# Shaping an antibody Fv against a PepSY domain-containing protein

The target was a PepSY domain-containing protein from Bacillaceae, possibly a single domain of it. Its site combined hydrophobic strand residues with loops rich in acidic side chains.

Target sequence: MQIGTRIIYNPYTGYVLNNSLYQMEGALRDDLRPDKIEFIDLPYGYNENHFDTAIEYHVDVETKTIVVDAYIDPETGEIVYNNTAKP

Starting Fv: VH: EVQLVESGGALVQPGRSLRLSCAASGFTFSNYFMHWVRQAPGKGLEWVSGIGRTSNKAGYADSVKGRFTISRDNAKNSLYLQVNSLRAEDTALYYCVKLYVGLNYDGRAVLYFDYWGQGTLVTVSS VL: DIVMTQFPLSLPVTPGEPASISCRSSQSLEKPDRPIYLDWYLQKPGQSPQLLIYLVSNRFSGVPDRFSGSGSGTDFTLKISRVEAEDVGVYYCMQGLARPTFGQGTRLEIK

Computed backbone of the complex, before any changes:
Amino acid sequence: MQIGTRIIYNPYTGYVLNNSLYQMEGALRDDLRPDKIEFIDLPYGYNENHFDTAIEYHVDVETKTIVVDAYIDPETGEIVYNNTAKP
Amino acid sequence: EVQLVESGGALVQPGRSLRLSCAASGFTFSNYFMHWVRQAPGKGLEWVSGIGRTSNKAGYADSVKGRFTISRDNAKNSLYLQVNSLRAEDTALYYCVKLYVGLNYDGRAVLYFDYWGQGTLVTVSS
Amino acid sequence: DIVMTQFPLSLPVTPGEPASISCRSSQSLEKPDRPIYLDWYLQKPGQSPQLLIYLVSNRFSGVPDRFSGSGSGTDFTLKISRVEAEDVGVYYCMQGLARPTFGQGTRLEIK
Repeated sequence: MQIGTRIIYNPYTGYVLNNSLYQMEGALRDDLRPDKIEFIDLPYGYNENHFDTAIEYHVDVETKTIVVDAYIDPETGEIVYNNTAKP
Repeated sequence: EVQLVESGGALVQPGRSLRLSCAASGFTFSNYFMHWVRQAPGKGLEWVSGIGRTSNKAGYADSVKGRFTISRDNAKNSLYLQVNSLRAEDTALYYCVKLYVGLNYDGRAVLYFDYWGQGTLVTVSS
Repeated sequence: DIVMTQFPLSLPVTPGEPASISCRSSQSLEKPDRPIYLDWYLQKPGQSPQLLIYLVSNRFSGVPDRFSGSGSGTDFTLKISRVEAEDVGVYYCMQGLARPTFGQGTRLEIK
């Protein structure tokens, strides 16, 4: 049985909570401390909008869909940024 | 415990083909980019190929492009490298390598090769 | 491809003494709004490479604090404050800004 991925996110900003942060120094960001959370479920093998090679992404809170902010171009190995969608 | 176990290396003549395999365990294989890195005897490390999470996107070093094909089967937790038209300069220990992907506290990507297999030896000799 | 050049290629060290390994890239590894993807790996005799330092200066899990990394632009350094026998092996720097490329390696030996 193949099980997809649950994305847990800040419903005010779209910041993904379960993909990311470990030991760090400095102040804890406010968008890591929402008073509520939401989630979306992605099917097994989800690969829309460059998600296959995504390294930074968030959730669009209005459409509740994944937005890829950066991905690796496999041919060049370079990071490609999508500046239009950063939270 | 993360484990990466390569197999399929052999002694072959130039022009022949091999299929290298890597069995993965101890992590959710389908969440991670996977790579092959090789090391010629007594030499340094050379990146060979990398693949995205679902087999749709792959990259290759110029020295192997057109001859090698990376693939993965996420249902079997397995990574593959088809190595065709082998040349003497392809002689090396081939490592299966996991790329960690995460985010820093500032929301920027953190990337590194966190685990390497033991390697499988390909020897190309006439 | 970005060329990574290490100095020295061979490094004999007396136990308990410090060691320093330099790595230079053929172009700056700094880009606006992203980390510097410069890592250090150690390959102990007869073993596979293992990660020591990522993003210039962060120690990977289980790596002793005698290892430290620094640098910017094109120039990067790995330091070992007090070399121990278990530190013997070949050290590689690697850049991840584009297709991964490694330095030639620095062989550290106890003399």

Numbering runs sequentially along each chain, not by an antibody scheme. All structures and outcomes here were computed, and none was measured.

In the starting model, heavy-chain F33, V101, A109 and L111 gathered around target I55. CDR-H2 hydrogen-bonded to the loop around target D52, while the light chain lay along target E75 to Y81.

## CDR-H2 and its neighbouring loops

The first candidate combined heavy-chain G59F, Y105W and A109L. G59 had grazed target P74, Y105 had touched target M24 and R29, and A109 had rested against target I55 and E56.

The set was predicted to diminish binding, so the starting design remained the current lead. The model could not place the variant reliably. All three side chains grew, making crowding plausible, but no single change could be blamed.

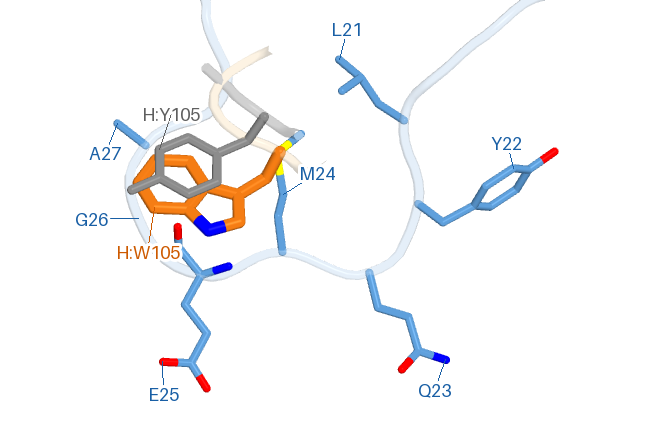
Heavy-chain Y105W, laid onto the earlier pose, with the old side chain gray, the new one orange and target L21 to A27 blue. In every panel, a dashed line is a polar contact in that particular model; a bond that most other predictions lack is treated as absent in the text.

Heavy-chain R53V replaced an arginine that hydrogen-bonded to the backbone of target F51 and A54 and paired its own backbone with target D52.

This candidate was less likely to bind, by the model, and was dropped. No dependable pose emerged, but valine has neither arginine's reach nor its side-chain hydrogen-bond donors, which probably cost it the hold on that loop.

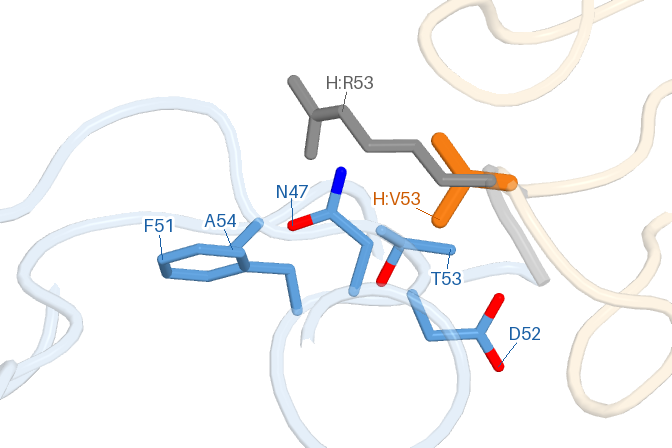
Heavy-chain R53V beside target N47 and F51 to A54.

Next came heavy-chain G52M and T54V with light-chain A98G. G52 had only skimmed target D52 and T53, T54 had hydrogen-bonded to target D52, and A98 had sat loosely by target T76 to E78.

The trio was predicted to boost binding and became the current lead. Heavy-chain M52 lay against target D52, T53 and P74. Heavy-chain V54 met target E48 and kept its backbone bond to D52, which also gained hydrogen bonds from heavy-chain S55. Filling the space beside the glycine was a likely benefit, though the changes were not tested separately.

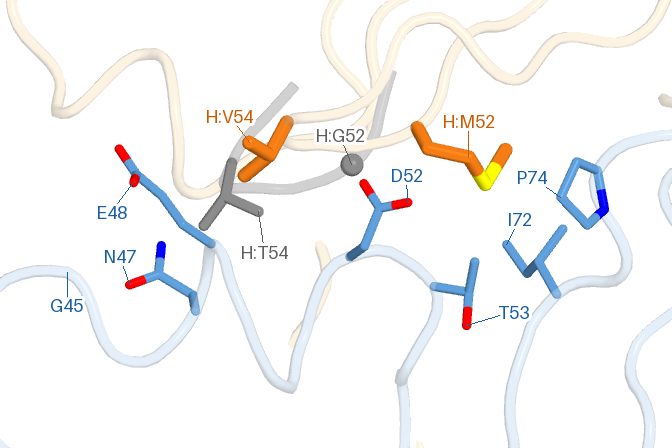
Heavy-chain G52M and T54V near target E48, D52, T53 and P74.

## The CDR3 loops and the surrounding rim

Heavy-chain V110I enlarged a CDR-H3 residue that had made no consistent contact with the target.

It was predicted to be harmless, and the current lead stood. Isoleucine reached target Y22, but that extra contact apparently counted for little.

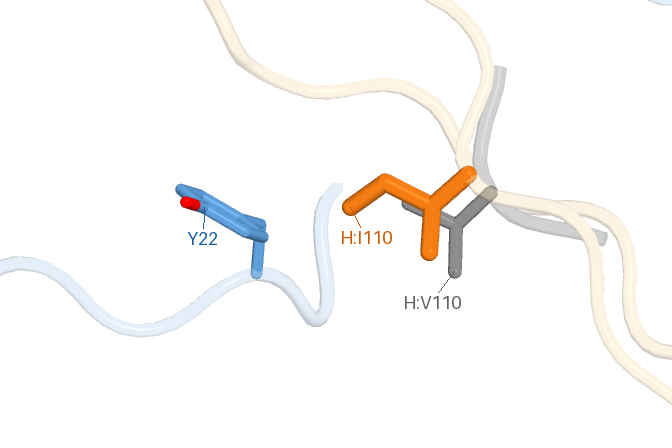
Heavy-chain V110I beside target Y22.

Light-chain L97R altered a CDR-L3 residue whose backbone paired with that of target I79.

Predicted binding stayed about level, and the change was not kept. Arginine only brushed target G77 to I79, suggesting that neither the leucine nor its backbone bond was essential.

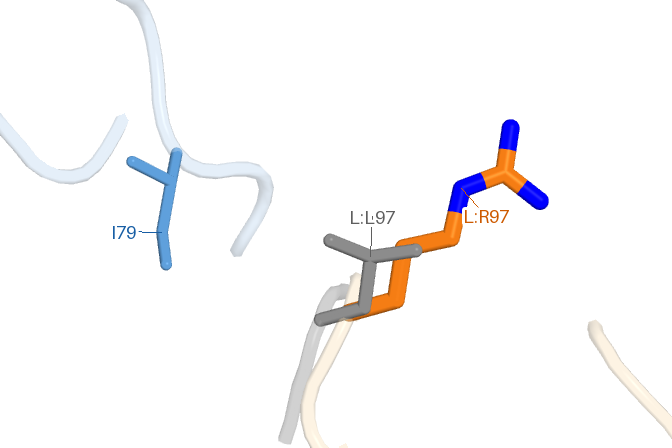
Light-chain L97R beside target I79.

Heavy-chain M52R was then tried with light-chain R34V and L97I. M52 had covered target D52, T53 and P74, R34 had leaned on target Y81, and L97 had made its backbone bond to target I79.

The combination was predicted to be very harmful and was discarded. Without a trustworthy pose, the cause remained uncertain. Arginine may have fitted poorly into methionine's niche despite the nearby aspartate, or the short valine may have lost target Y81.

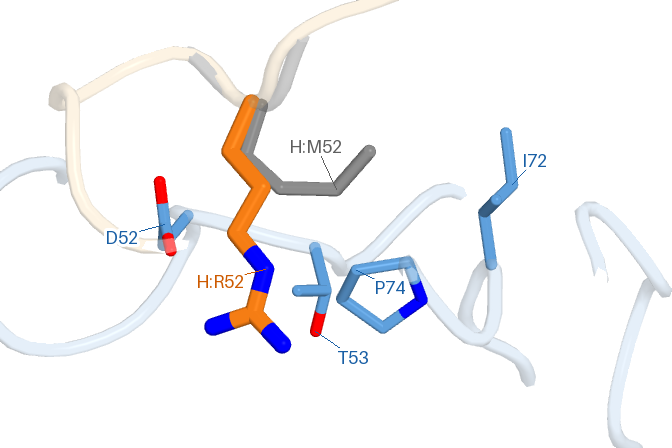
Heavy-chain M52R, laid onto the earlier pose, among target D52, T53, I72 and P74.

## CDR-H1 and the heavy-chain face

Another candidate carried heavy-chain N31Y, F33N and M52N. N31 had hydrogen-bonded to target N47, F33 had lain across target T53, I55 and I72, and M52 had occupied its niche by target P74.

By the model it was far less likely to bind, and it too was dropped. Its placement was unresolved. Exchanging two hydrophobic side chains for small polar ones plausibly hollowed out the interface, although the tyrosine could also have contributed.

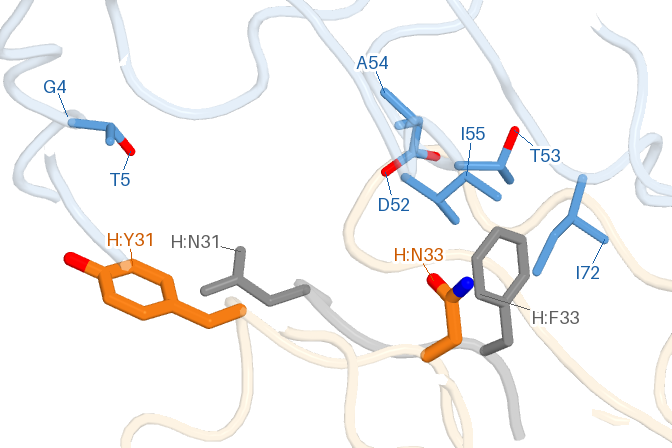
Heavy-chain F33N and N31Y with target residues including T53, I55 and I72.

Heavy-chain N31H, D106G and V110I followed. N31 had its bond to target N47, D106 had lightly touched target Y15 and R29, and V110 had lacked a steady partner.

These changes were predicted to be helpful, and all entered the current lead. Heavy-chain H31 rested on target N47 and hydrogen-bonded to E48, heavy-chain I110 met target Y22, and heavy-chain R53 settled against target F51. The new glycine made only glancing contacts.

Since V110I alone had been neutral, the other changes were likelier contributors. Histidine offered a ring and a hydrogen-bond donor, while losing an aspartate may have eased repulsion from this acidic target.

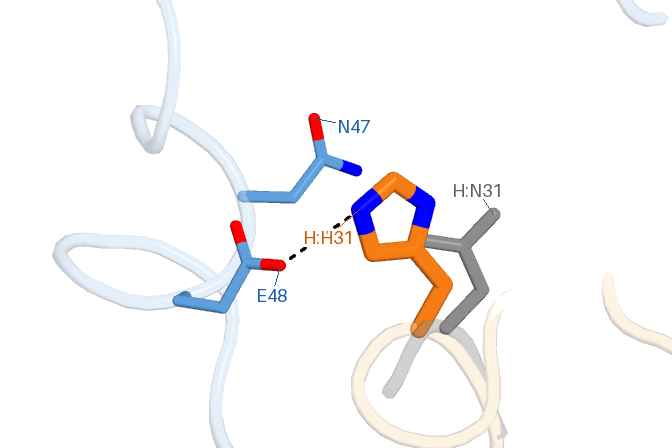
Heavy-chain N31H beside target N47 and E48.

## CDR-H3 and its flanks

Heavy-chain L103I was combined with the heavy-chain reversions H31N and V54T. L103 had nestled against target V16, E56 and Y57, with backbone bonds to N19 and S20. H31 had engaged target N47 and E48, and V54 target E48 and D52.

The model predicted diminished binding, so the current lead was retained. The pose shifted, taking heavy-chain I103 to target Y22, Q23 and E25. Heavy-chain T54 regained its side-chain bond to target D52, but N31 lost the histidine's contacts. That loss, or the different fit of a beta-branched isoleucine, might have explained the result.

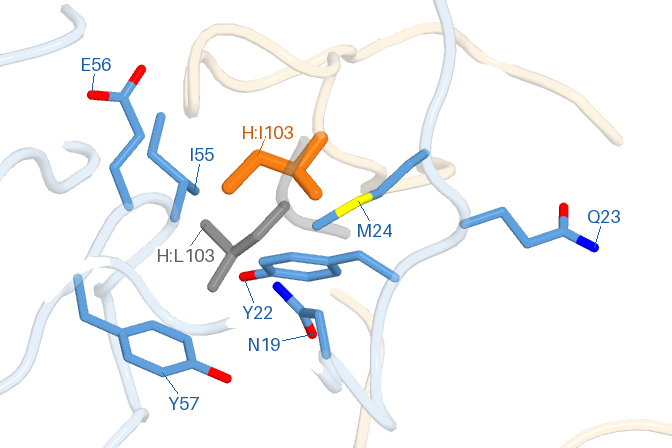
Heavy-chain L103I among target N19, Y22 to M24 and I55 to Y57.

The next candidate joined heavy-chain M52L, A58G and L103Y. M52 had touched target D52, T53 and P74, A58 had skirted target P74 and E75, and L103 had sat against target V16, E56 and Y57.

Predicted binding fell sharply, and the set was rejected. Leucine kept methionine's partners, and glycine stayed marginal. Heavy-chain Y103 hydrogen-bonded to the backbone of target I55 but left V16 and Y57, while CDR-H1 lost contacts with target N47 and E48. The bulky ring may have unsettled the fit, though its effect was not isolated.

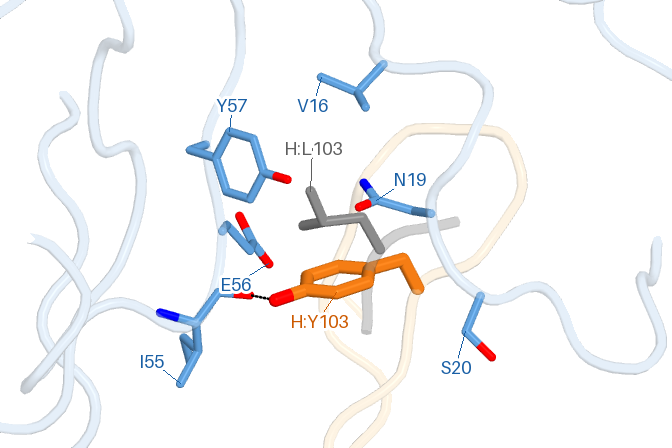
Heavy-chain L103Y near target V16, N19, S20 and I55 to Y57.

Heavy-chain M52L appeared again, with heavy-chain G106M and light-chain L97W. M52 had held its usual niche, G106 had grazed target Y15 and L32, and L97 by now only skimmed target G77 to I79.

This candidate was predicted to be harmful and was set aside. Heavy-chain L52 added target I72, light-chain W97 lay against target I79, and heavy-chain M106 found little to hold. Elsewhere, contacts with target Y22 and F51 disappeared, as did the backbone bond between heavy-chain G59 and target P74. Those losses may have outweighed the local gains.

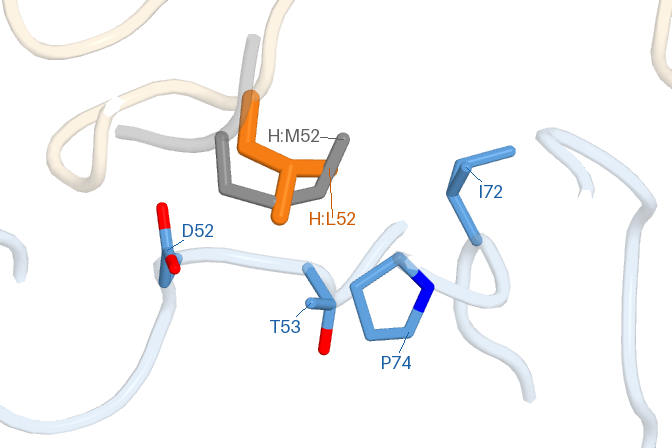
Heavy-chain M52L among target D52, T53, I72 and P74.

Heavy-chain Y112R changed a CDR-H3 tyrosine that had no persistent partner on the target.

It was predicted to boost binding greatly and became the current lead. Arginine formed a salt bridge with target E25, and heavy-chain R53 gained contact with target Y22 while giving up its bond to the F51 backbone. Here the gain belonged to a single change, most likely because a long, positive side chain could reach the glutamate.

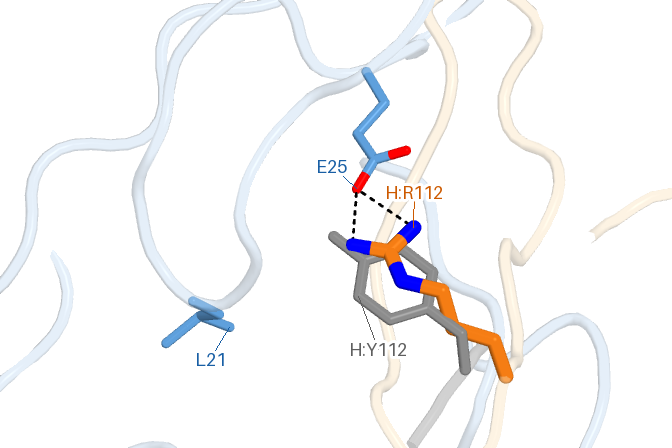
Heavy-chain Y112R beside target L21 and E25.

## The edges of the interface

Heavy-chain T28L replaced a CDR-H1 threonine that had just reached target E48.

The model saw essentially no difference, and the current lead stayed. Leucine found no lasting contact, consistent with a position outside the working interface.

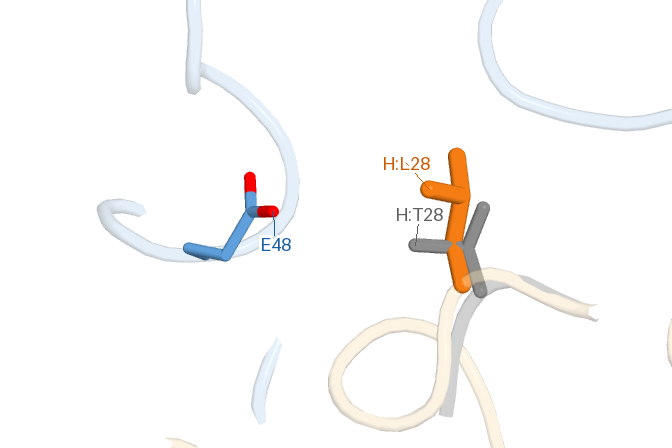
Heavy-chain T28L near target E48.

Heavy-chain I110V shortened a residue that now rested on target E25.

The reversion was predicted to be harmless but was not adopted. Valine still touched that glutamate, and despite some reshuffling elsewhere, the extra carbon again seemed dispensable.

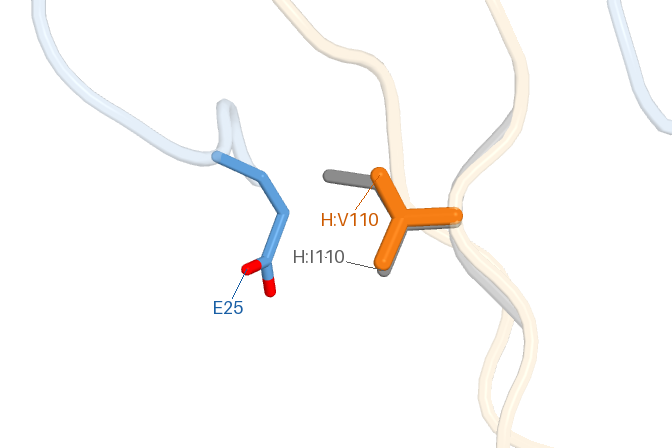
Heavy-chain I110V beside target E25.

Light-chain Y37V removed a CDR-L1 ring that had lain against target I79.

The candidate was about as likely to bind, by the model, and was not carried forward. Valine scarcely reached the isoleucine, suggesting that this contact had contributed little.

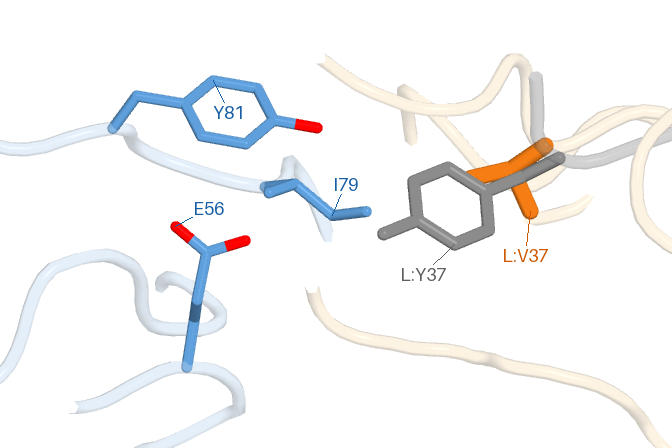
Light-chain Y37V near target E56, I79 and Y81.

## The whole interface

The best design was the one produced by heavy-chain Y112R. It also carried heavy-chain N31H, G52M, T54V, D106G and V110I, plus light-chain A98G. Its interface was modelled with confidence, and it was predicted to be far more likely to bind than the start.

Final Fv: VH: EVQLVESGGALVQPGRSLRLSCAASGFTFSHYFMHWVRQAPGKGLEWVSGIMRVSNKAGYADSVKGRFTISRDNAKNSLYLQVNSLRAEDTALYYCVKLYVGLNYGGRAILRFDYWGQGTLVTVSS VL: DIVMTQFPLSLPVTPGEPASISCRSSQSLEKPDRPIYLDWYLQKPGQSPQLLIYLVSNRFSGVPDRFSGSGSGTDFTLKISRVEAEDVGVYYCMQGLGRPTFGQGTRLEIK

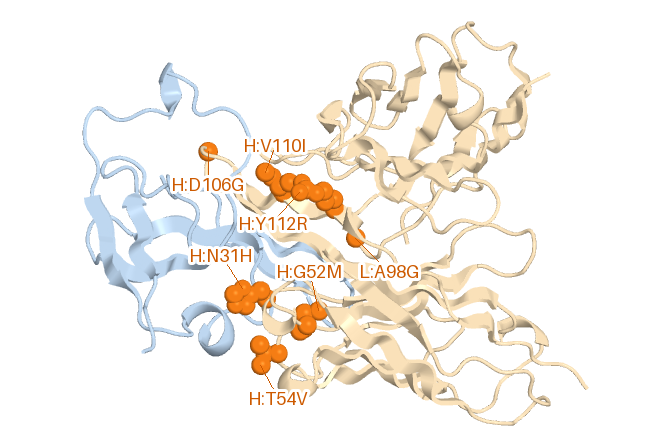
The final complex, with the target pale blue, the binder pale orange and side chains that differ from the start as orange spheres.

The predictions favored a binder led by its heavy chain, with hydrophobic F33, V101, A109 and L111 around target I55. The clearest evidence supported two heavy-chain arginines: R112 pairing with target E25, and R53 hydrogen-bonding along the target's D52 loop. Grouped changes pointed, less firmly, to a flexible methionine at heavy-chain 52, a histidine at 31 facing target E48, and a leucine at 103.

The predictions argued against valine at heavy-chain 53. They also disfavored combinations that made heavy-chain 33 or 52 polar, put leucine at 52, reshaped 103, or enlarged 59, 105 and 109 together. Heavy-chain 28 and 110 and light-chain 37 and 97 tolerated the single changes tried, without any predicted gain.